Researcher: The surface this binder covers mixes helices, strands and loops, with aromatic and aliphatic side chains bordered by charged ones. It belongs to a bacterial DUF374 domain-containing protein, and the binder is a 67-residue minibinder.

Target: MKFVVEGSEYQESTWTAGEPVVFITWHGRLLPLLYLYRGRGIVMLVSQHRDGEYLTRLGTKLGYDAVRGSSTRGGFPALRELVRKVRGGRSLAITPDGPQGPREKVKPGALQVARVTGAPVIPVMAGANRAWWVEGWDRFLIPKPFATVRVAIGEPLRIPRDSSLRDLECEAQAIESQLQRLKAQVDS

Starting binder: MSAKEKVKKKIDKLKKKIGGDSKEGKEALKILDEFIDEIEKNSGNEEDLELIIYYLMFIYNYFAYSQ

Predicted complex (target, then binder):
Amino acid sequence: MKFVVEGSEYQESTWTAGEPVVFITWHGRLLPLLYLYRGRGIVMLVSQHRDGEYLTRLGTKLGYDAVRGSSTRGGFPALRELVRKVRGGRSLAITPDGPQGPREKVKPGALQVARVTGAPVIPVMAGANRAWWVEGWDRFLIPKPFATVRVAIGEPLRIPRDSSLRDLECEAQAIESQLQRLKAQVDS
Amino acid sequence: MSAKEKVKKKIDKLKKKIGGDSKEGKEALKILDEFIDEIEKNSGNEEDLELIIYYLMFIYNYFAYSQ
Repeated sequence: MKFVVEGSEYQESTWTAGEPVVFITWHGRLLPLLYLYRGRGIVMLVSQHRDGEYLTRLGTKLGYDAVRGSSTRGGFPALRELVRKVRGGRSLAITPDGPQGPREKVKPGALQVARVTGAPVIPVMAGANRAWWVEGWDRFLIPKPFATVRVAIGEPLRIPRDSSLRDLECEAQAIESQLQRLKAQVDS
Repeated sequence: MSAKEKVKKKIDKLKKKIGGDSKEGKEALKILDEFIDEIEKNSGNEEDLELIIYYLMFIYNYFAYSQ
């Protein structure tokens, strides 16, 4: 499998320079990105549901840590732990449409850790020239063996600490648009 | 044992563990069969074996927990 990466300057000026960041991508595009960013000590937010167990096990083998949490039932324990991880120098990976969708919609709550910590949000997208697409809410991408995987990294976004819920909804829509542009880029 | 034979052996073990009773299980079995075909067609790059193994672990865990 060959990776072709575009927009690396956006992570070089932030993440590679030592700043903790929040990587965001769609749940259905996660697999090739998990491989690409392996062994970097990134912390994933993983649901407490059964499907989170498989992701945690795979992520551990690839050098990720996991914070388990529910975004729908007063997710403050998970948020506090994520904030602690970022303030301790760790970067995060979040799929803002997971674990149950709706597909390719950013849940504003996914942005709270970036708001609280000031860490930049970096949208990332992957596509493959030959792939299996698993039917389901997320249309899960599995690149075929020996495929070329294109990766597009978008411009970092910072979310003001004093953002209201309405402000977060606007930021979520902006990030959705950015992710869709990156998706069009890697799918072309 | 060659890298291809190791991958085929792992695929055969996974197919036995994946039941064919569900829609997800049937899809996983189809993908695993196509995986074998892809390895046979594109046998020139053994360096991707670790990546292929990680994908197989994902497929097993994802579909095993979907059942």

How does it sit?

Modeller: Its second helix lies along the target's Trp132 and Val134, and its third against the target's Leu31, Tyr35 and Leu58. Every structure and outcome here is a prediction, not a measurement.

Researcher: With the starting design as the reference, what does Y54K do?

Modeller: It brings a large predicted loss, with no reliable placement. Binder Tyr54 packs against the target's Tyr35, Lys61 and Leu62. Lysine probably lacks the breadth to cover them and puts positive charge near Lys61.

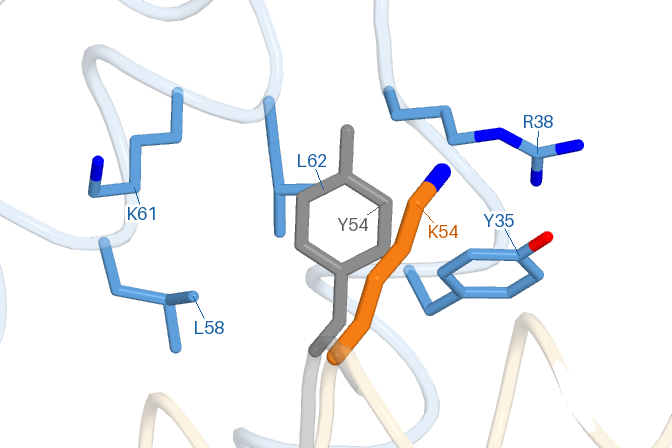
Y54K near target Tyr35, Lys61 and Leu62, with the old side chain gray, the new one orange and target residues blue. In every panel, a dashed line is a polar contact in that particular model; some don't hold up in repeat predictions, and the text doesn't count them.

Researcher: And N42K+L51Q+F58E?

Modeller: It underperforms in silico, its pose uncertain. In the reference, binder Asn42 meets target Phe146, binder Leu51 meets target Met1 and Tyr35, and binder Phe58 meets target Leu31, Leu58 and Phe140. Burying glutamate there could be costly, though no edit is isolated.

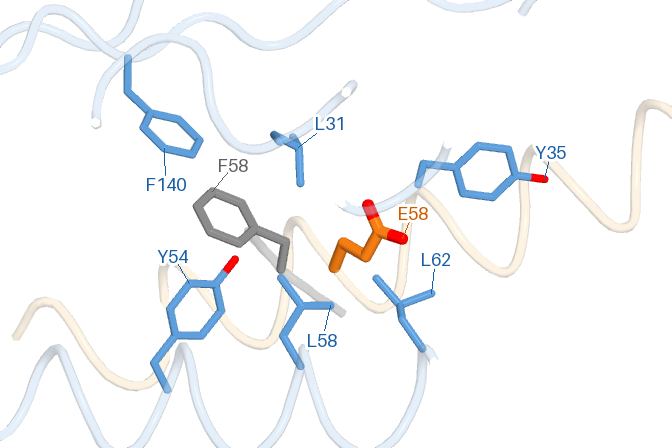
F58E among target Leu31, Leu58 and Phe140.

Researcher: What about D48N+L51R+F58Y?

Modeller: A predicted loss, without a dependable pose. Binder Asp48, which hydrogen-bonds to the target's Met1 backbone, loses its charge, while nonpolar Leu51 becomes charged and Phe58 gains a hydroxyl. Their effects cannot be separated.

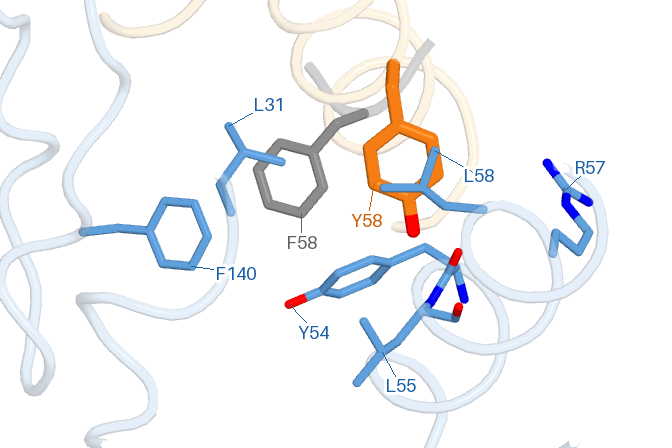
F58Y, overlaid on the earlier pose, near target Leu31, Leu58 and Phe140.

Researcher: How does E27L+N61W+Y62M fare?

Modeller: It underperforms in silico and docks unconvincingly. Leucine cannot reproduce binder Glu27's side-chain hydrogen bond to the target's Glu135 backbone, and tryptophan may crowd target Tyr54, where binder Asn61 rests. Binder Tyr62 only grazes the target.

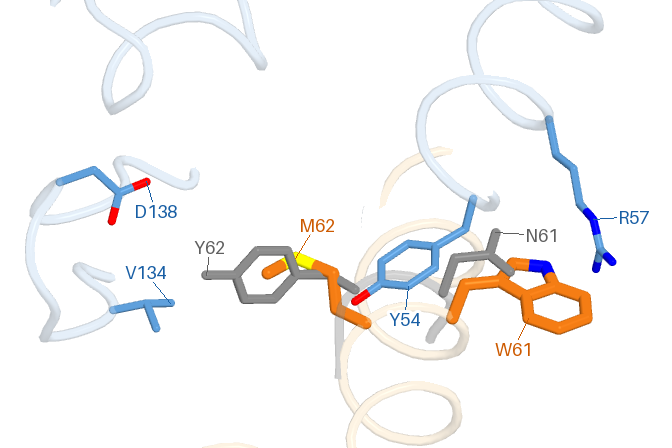
N61W+Y62M with target Tyr54, Val134 and Asp138.

Researcher: Does N42Y+F58W+N61Q change things?

Modeller: The prediction is a loss, with the placement unresolved. Each edit enlarges a side chain already touching the target, at Phe146, the Leu31 patch and Tyr54 respectively, so crowding is plausible.

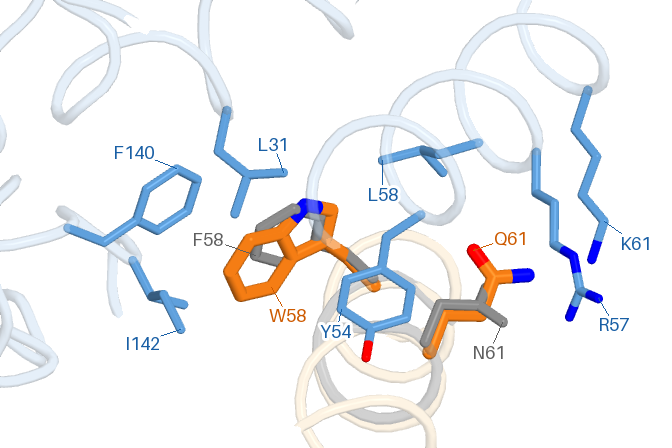
F58W+N61Q near target Leu31, Tyr54 and Phe140.

Researcher: What comes of E27N+Y54A+Y55F?

Modeller: A large predicted loss, and no trustworthy pose. Alanine removes binder Tyr54's ring, my main suspect given Y54K. However, binder Glu27 also shortens, and Tyr55, against target Met1, Leu31 and Pro143, sheds its hydroxyl.

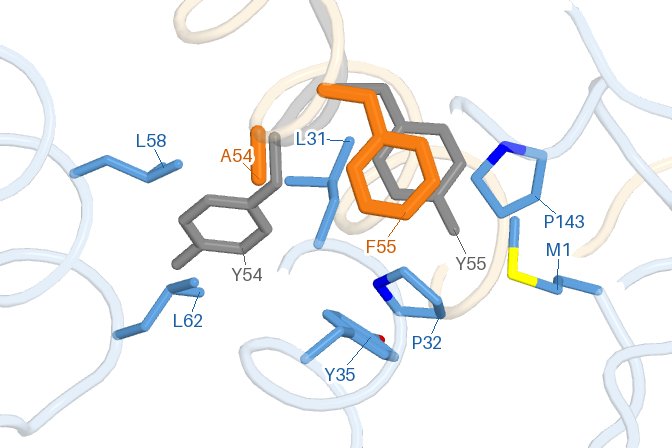
Y55F+Y54A near target Leu31, Tyr35 and Pro143.

Researcher: And D48A alone?

Modeller: It underperforms in silico, leaving the binding mode unclear. Alanine's side chain cannot hydrogen-bond to the target's Met1 backbone, which suggests that this polar contact helps position the starting binder.

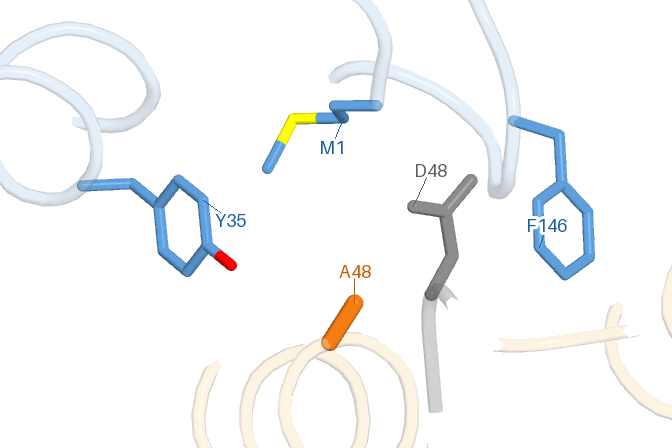
D48A beside target Met1, Tyr35 and Phe146.

Researcher: What does Y62N do?

Modeller: It gives a predicted loss and an uncertain pose. Binder Tyr62 only brushes target Val134 and Asp138, so the contacts offer little explanation.

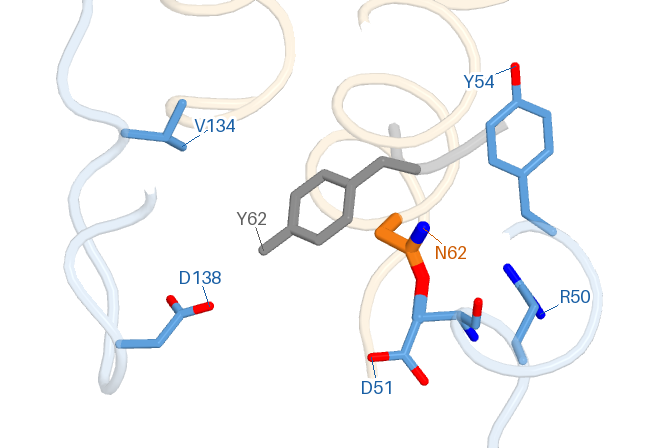
Y62N near target Tyr54, Val134 and Asp138.

Researcher: How about E34D+D48E+Y55F?

Modeller: This trial also underperforms in silico, with no firm placement. The edits shorten binder Glu34, which hydrogen-bonds to target Trp132, lengthen Asp48 at target Met1, and remove binder Tyr55's hydroxyl. The charges are unchanged, so geometry may matter, but the cause is open.

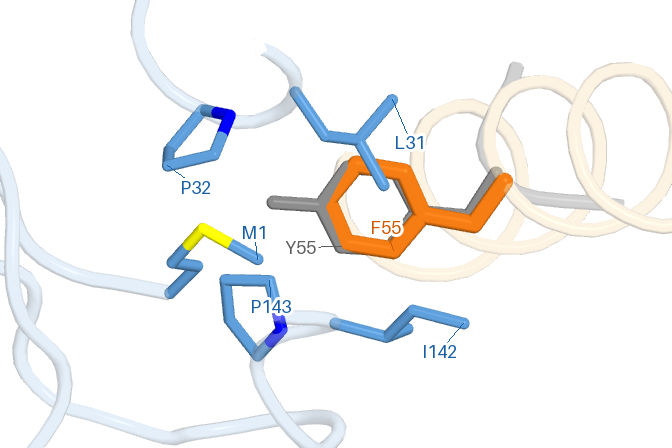
Y55F beside target Met1, Leu31 and Pro143.

Researcher: What happens with G44I+Y55F+Y62R?

Modeller: It outperforms in silico and becomes the reference. Binder Arg62 packs against and hydrogen-bonds to target Tyr54, which binder Tyr65 stops touching. Arginine's long, flat-tipped side chain can suit an aromatic neighbour. Binder Phe55 keeps tyrosine's partners, and Ile44 skims target Phe146, where glycine had no lasting contact. The credit belongs to the set.

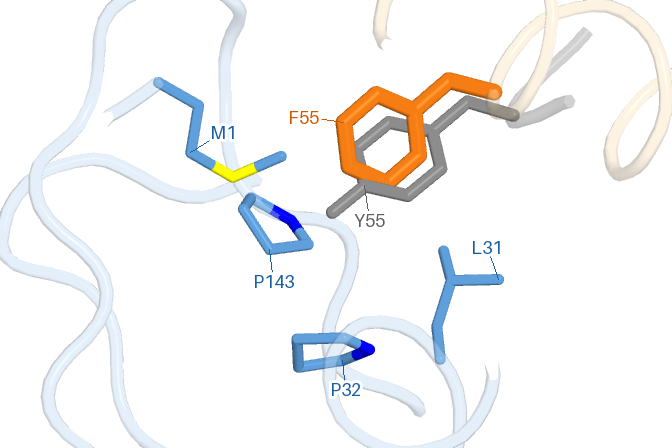
Y55F against target Met1, Leu31 and Pro143.

Researcher: And E34D on that reference?

Modeller: There is essentially no predicted change, so it is not kept. Binder Asp34 retains both the hydrogen bond and the packing with target Trp132. Either acid seems able to reach.

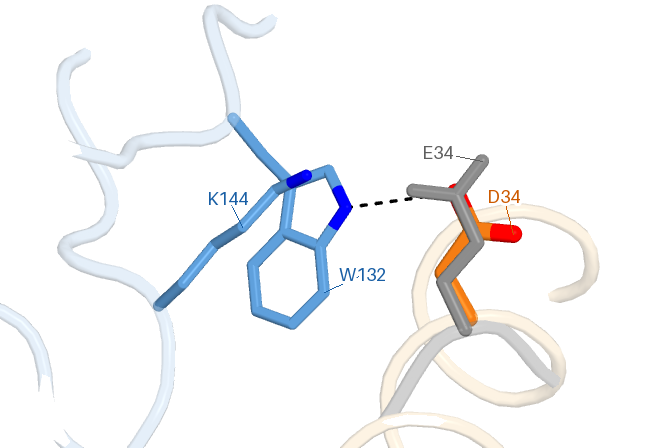
E34D near target Trp132 and Lys144.

Researcher: What of E50N+F58M+R62D?

Modeller: The predicted loss is large, and the pose becomes unreliable. In the reference, binder Glu50 hydrogen-bonds to target Tyr35 and forms a salt bridge with target Arg38. The edits remove that charge, binder Phe58's ring and binder Arg62's reach to target Tyr54. Any could contribute.

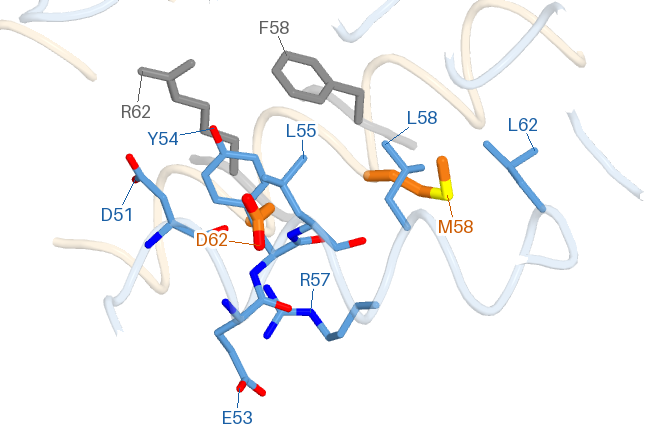
F58M+R62D, overlaid on the earlier pose, near target Asp51, Tyr54 and Leu58.

Researcher: What does F58Y do by itself?

Modeller: It yields a predicted gain and is carried forward. The ring keeps the same target neighbours: Leu31, Tyr54, Leu58, Phe140 and Ile142. Elsewhere, binder Glu24 gains a salt bridge to target Arg50, binder Asp48 regains its bond to target Met1, and binder Phe63 leaves target Val134. The benefit may come from subtle reseating. The earlier loss involving F58Y therefore may reflect its companion edits or the different background.

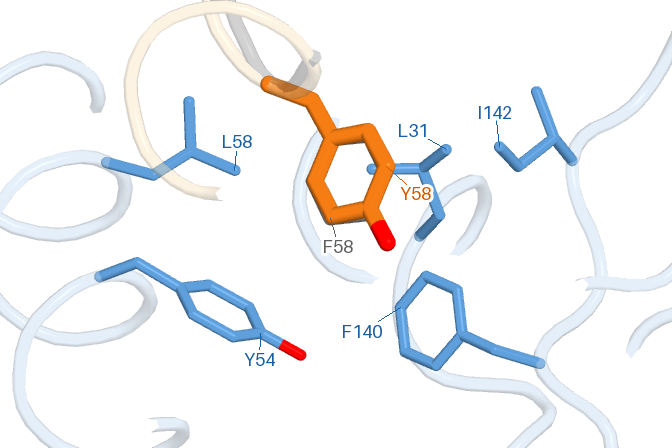
F58Y among target Leu31, Tyr54, Leu58, Phe140 and Ile142.

Researcher: And I52H?

Modeller: It underperforms in silico. Binder Ile52 lightly touches target Pro145 and Phe146, whereas histidine packs against target Lys144 and Pro145 and hydrogen-bonds to the Lys144 backbone. But the binder shifts. Despite new packing along its third helix, it loses Glu24's bridge to target Arg50, Glu50's bond to target Tyr35 and Asp48's contact with target Phe146. The new contacts apparently do not repay those.

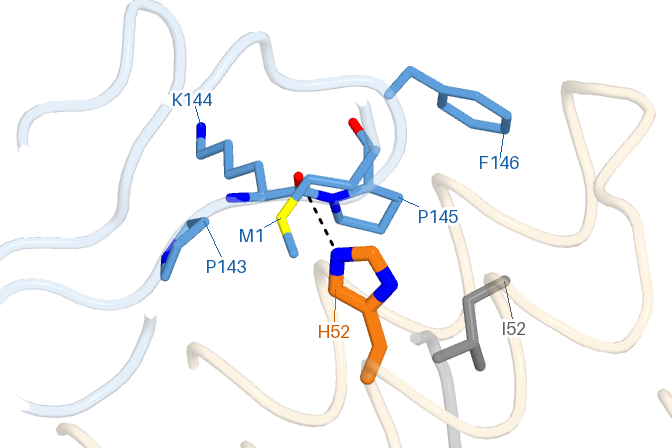
I52H beside target Lys144, Pro145 and Phe146.

Researcher: How does M57T compare?

Modeller: It is a predicted gain, making it the new reference. Binder Met57 touches target Leu58 and Lys61, while threonine touches only Leu58, and binder Phe63 returns to target Val134. A smaller side chain may let the helix settle, though the contacts do not establish that.

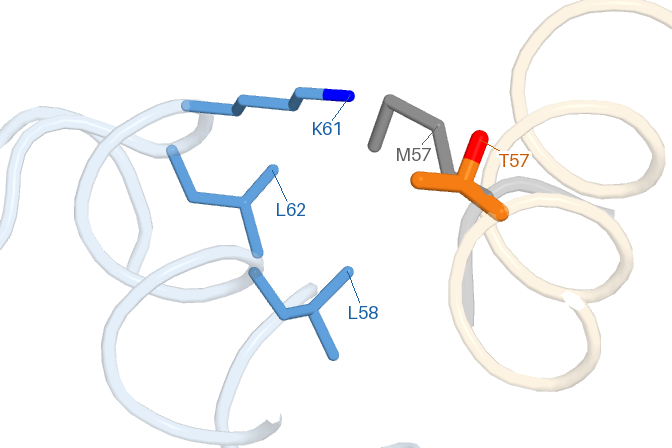
M57T near target Leu58, Lys61 and Leu62.

Researcher: What about E38M+E46D+Y54A?

Modeller: It underperforms heavily in silico, with no credible pose. By now binder Tyr54 hydrogen-bonds to the target's Leu31 backbone and packs against target Leu31, Tyr35, Leu58 and Leu62, which alanine could hardly cover. Methionine also forfeits binder Glu38's salt bridge to target Arg130, so blame may be shared. Binder Glu46 has no persistent contact.

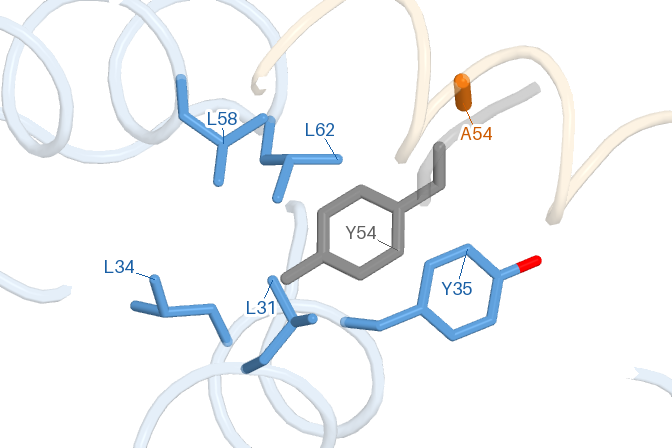
Y54A, overlaid on the earlier pose, near target Leu31, Tyr35, Leu58 and Leu62.

Researcher: And E24Q?

Modeller: A large predicted loss. Binder Glu24 pairs with target Arg50, while glutamine, similar in size but neutral, holds no stable contact. An unfavorable approach between binder Glu27 and target Glu135 also disappears, without rescuing the design. The charge at position 24 appears important.

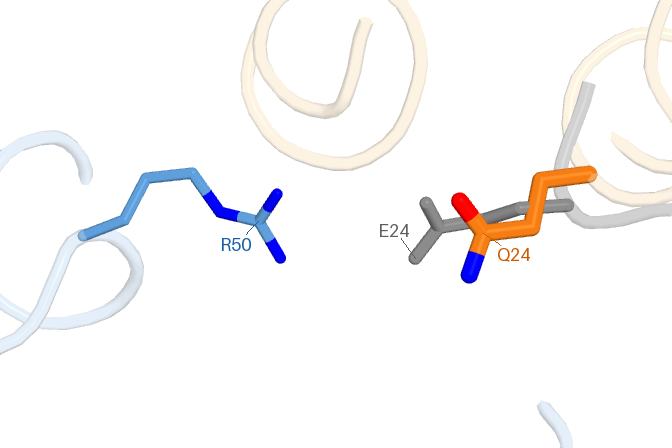
E24Q beside target Arg50.

Researcher: Which design comes out best overall?

Modeller: The one carrying G44I+Y55F+M57T+F58Y+Y62R. It shows a large predicted gain over the start, with a confidently modelled interface.

Final binder: MSAKEKVKKKIDKLKKKIGGDSKEGKEALKILDEFIDEIEKNSINEEDLELIIYFLTYIYNRFAYSQ

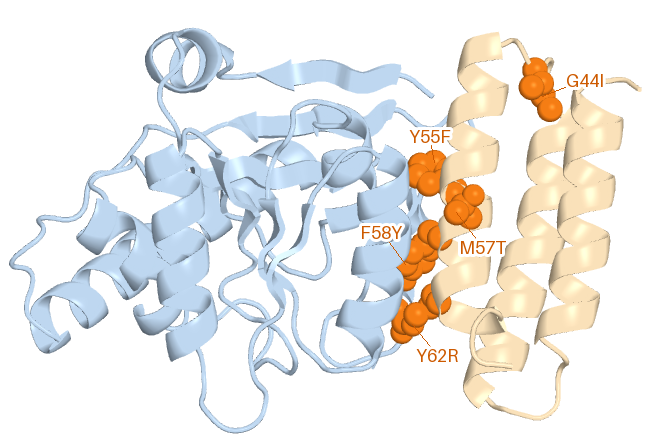
The final complex, with the target pale blue, the binder pale orange and the side chains that differ from the start as orange spheres.

Researcher: So what does this target want from a binder?

Modeller: The predictions favor an aromatic core on the binder's third helix: Tyr54, Phe55 and Tyr58 around target Leu31, with nonpolar Leu51 and compact Thr57 alongside. On the binder's second helix, Ile31, Phe35 and either acid at position 34 cover target Trp132.

Around that core, they favor binder Glu24 facing target Arg50 and binder Asp48 at the target's Met1 backbone. With less direct evidence, they also support binder Glu38 at target Arg130, binder Glu50 at target Tyr35 and binder Arg62 at target Tyr54.

They disfavor removing the binder's ring at 54, neutralizing 24, or placing alanine at 48 or asparagine at 62. Charges at 51 or 58 look doubtful, though they appear only in combinations. Histidine at 52 suggests avoiding a new contact that pulls the binder away from established ones.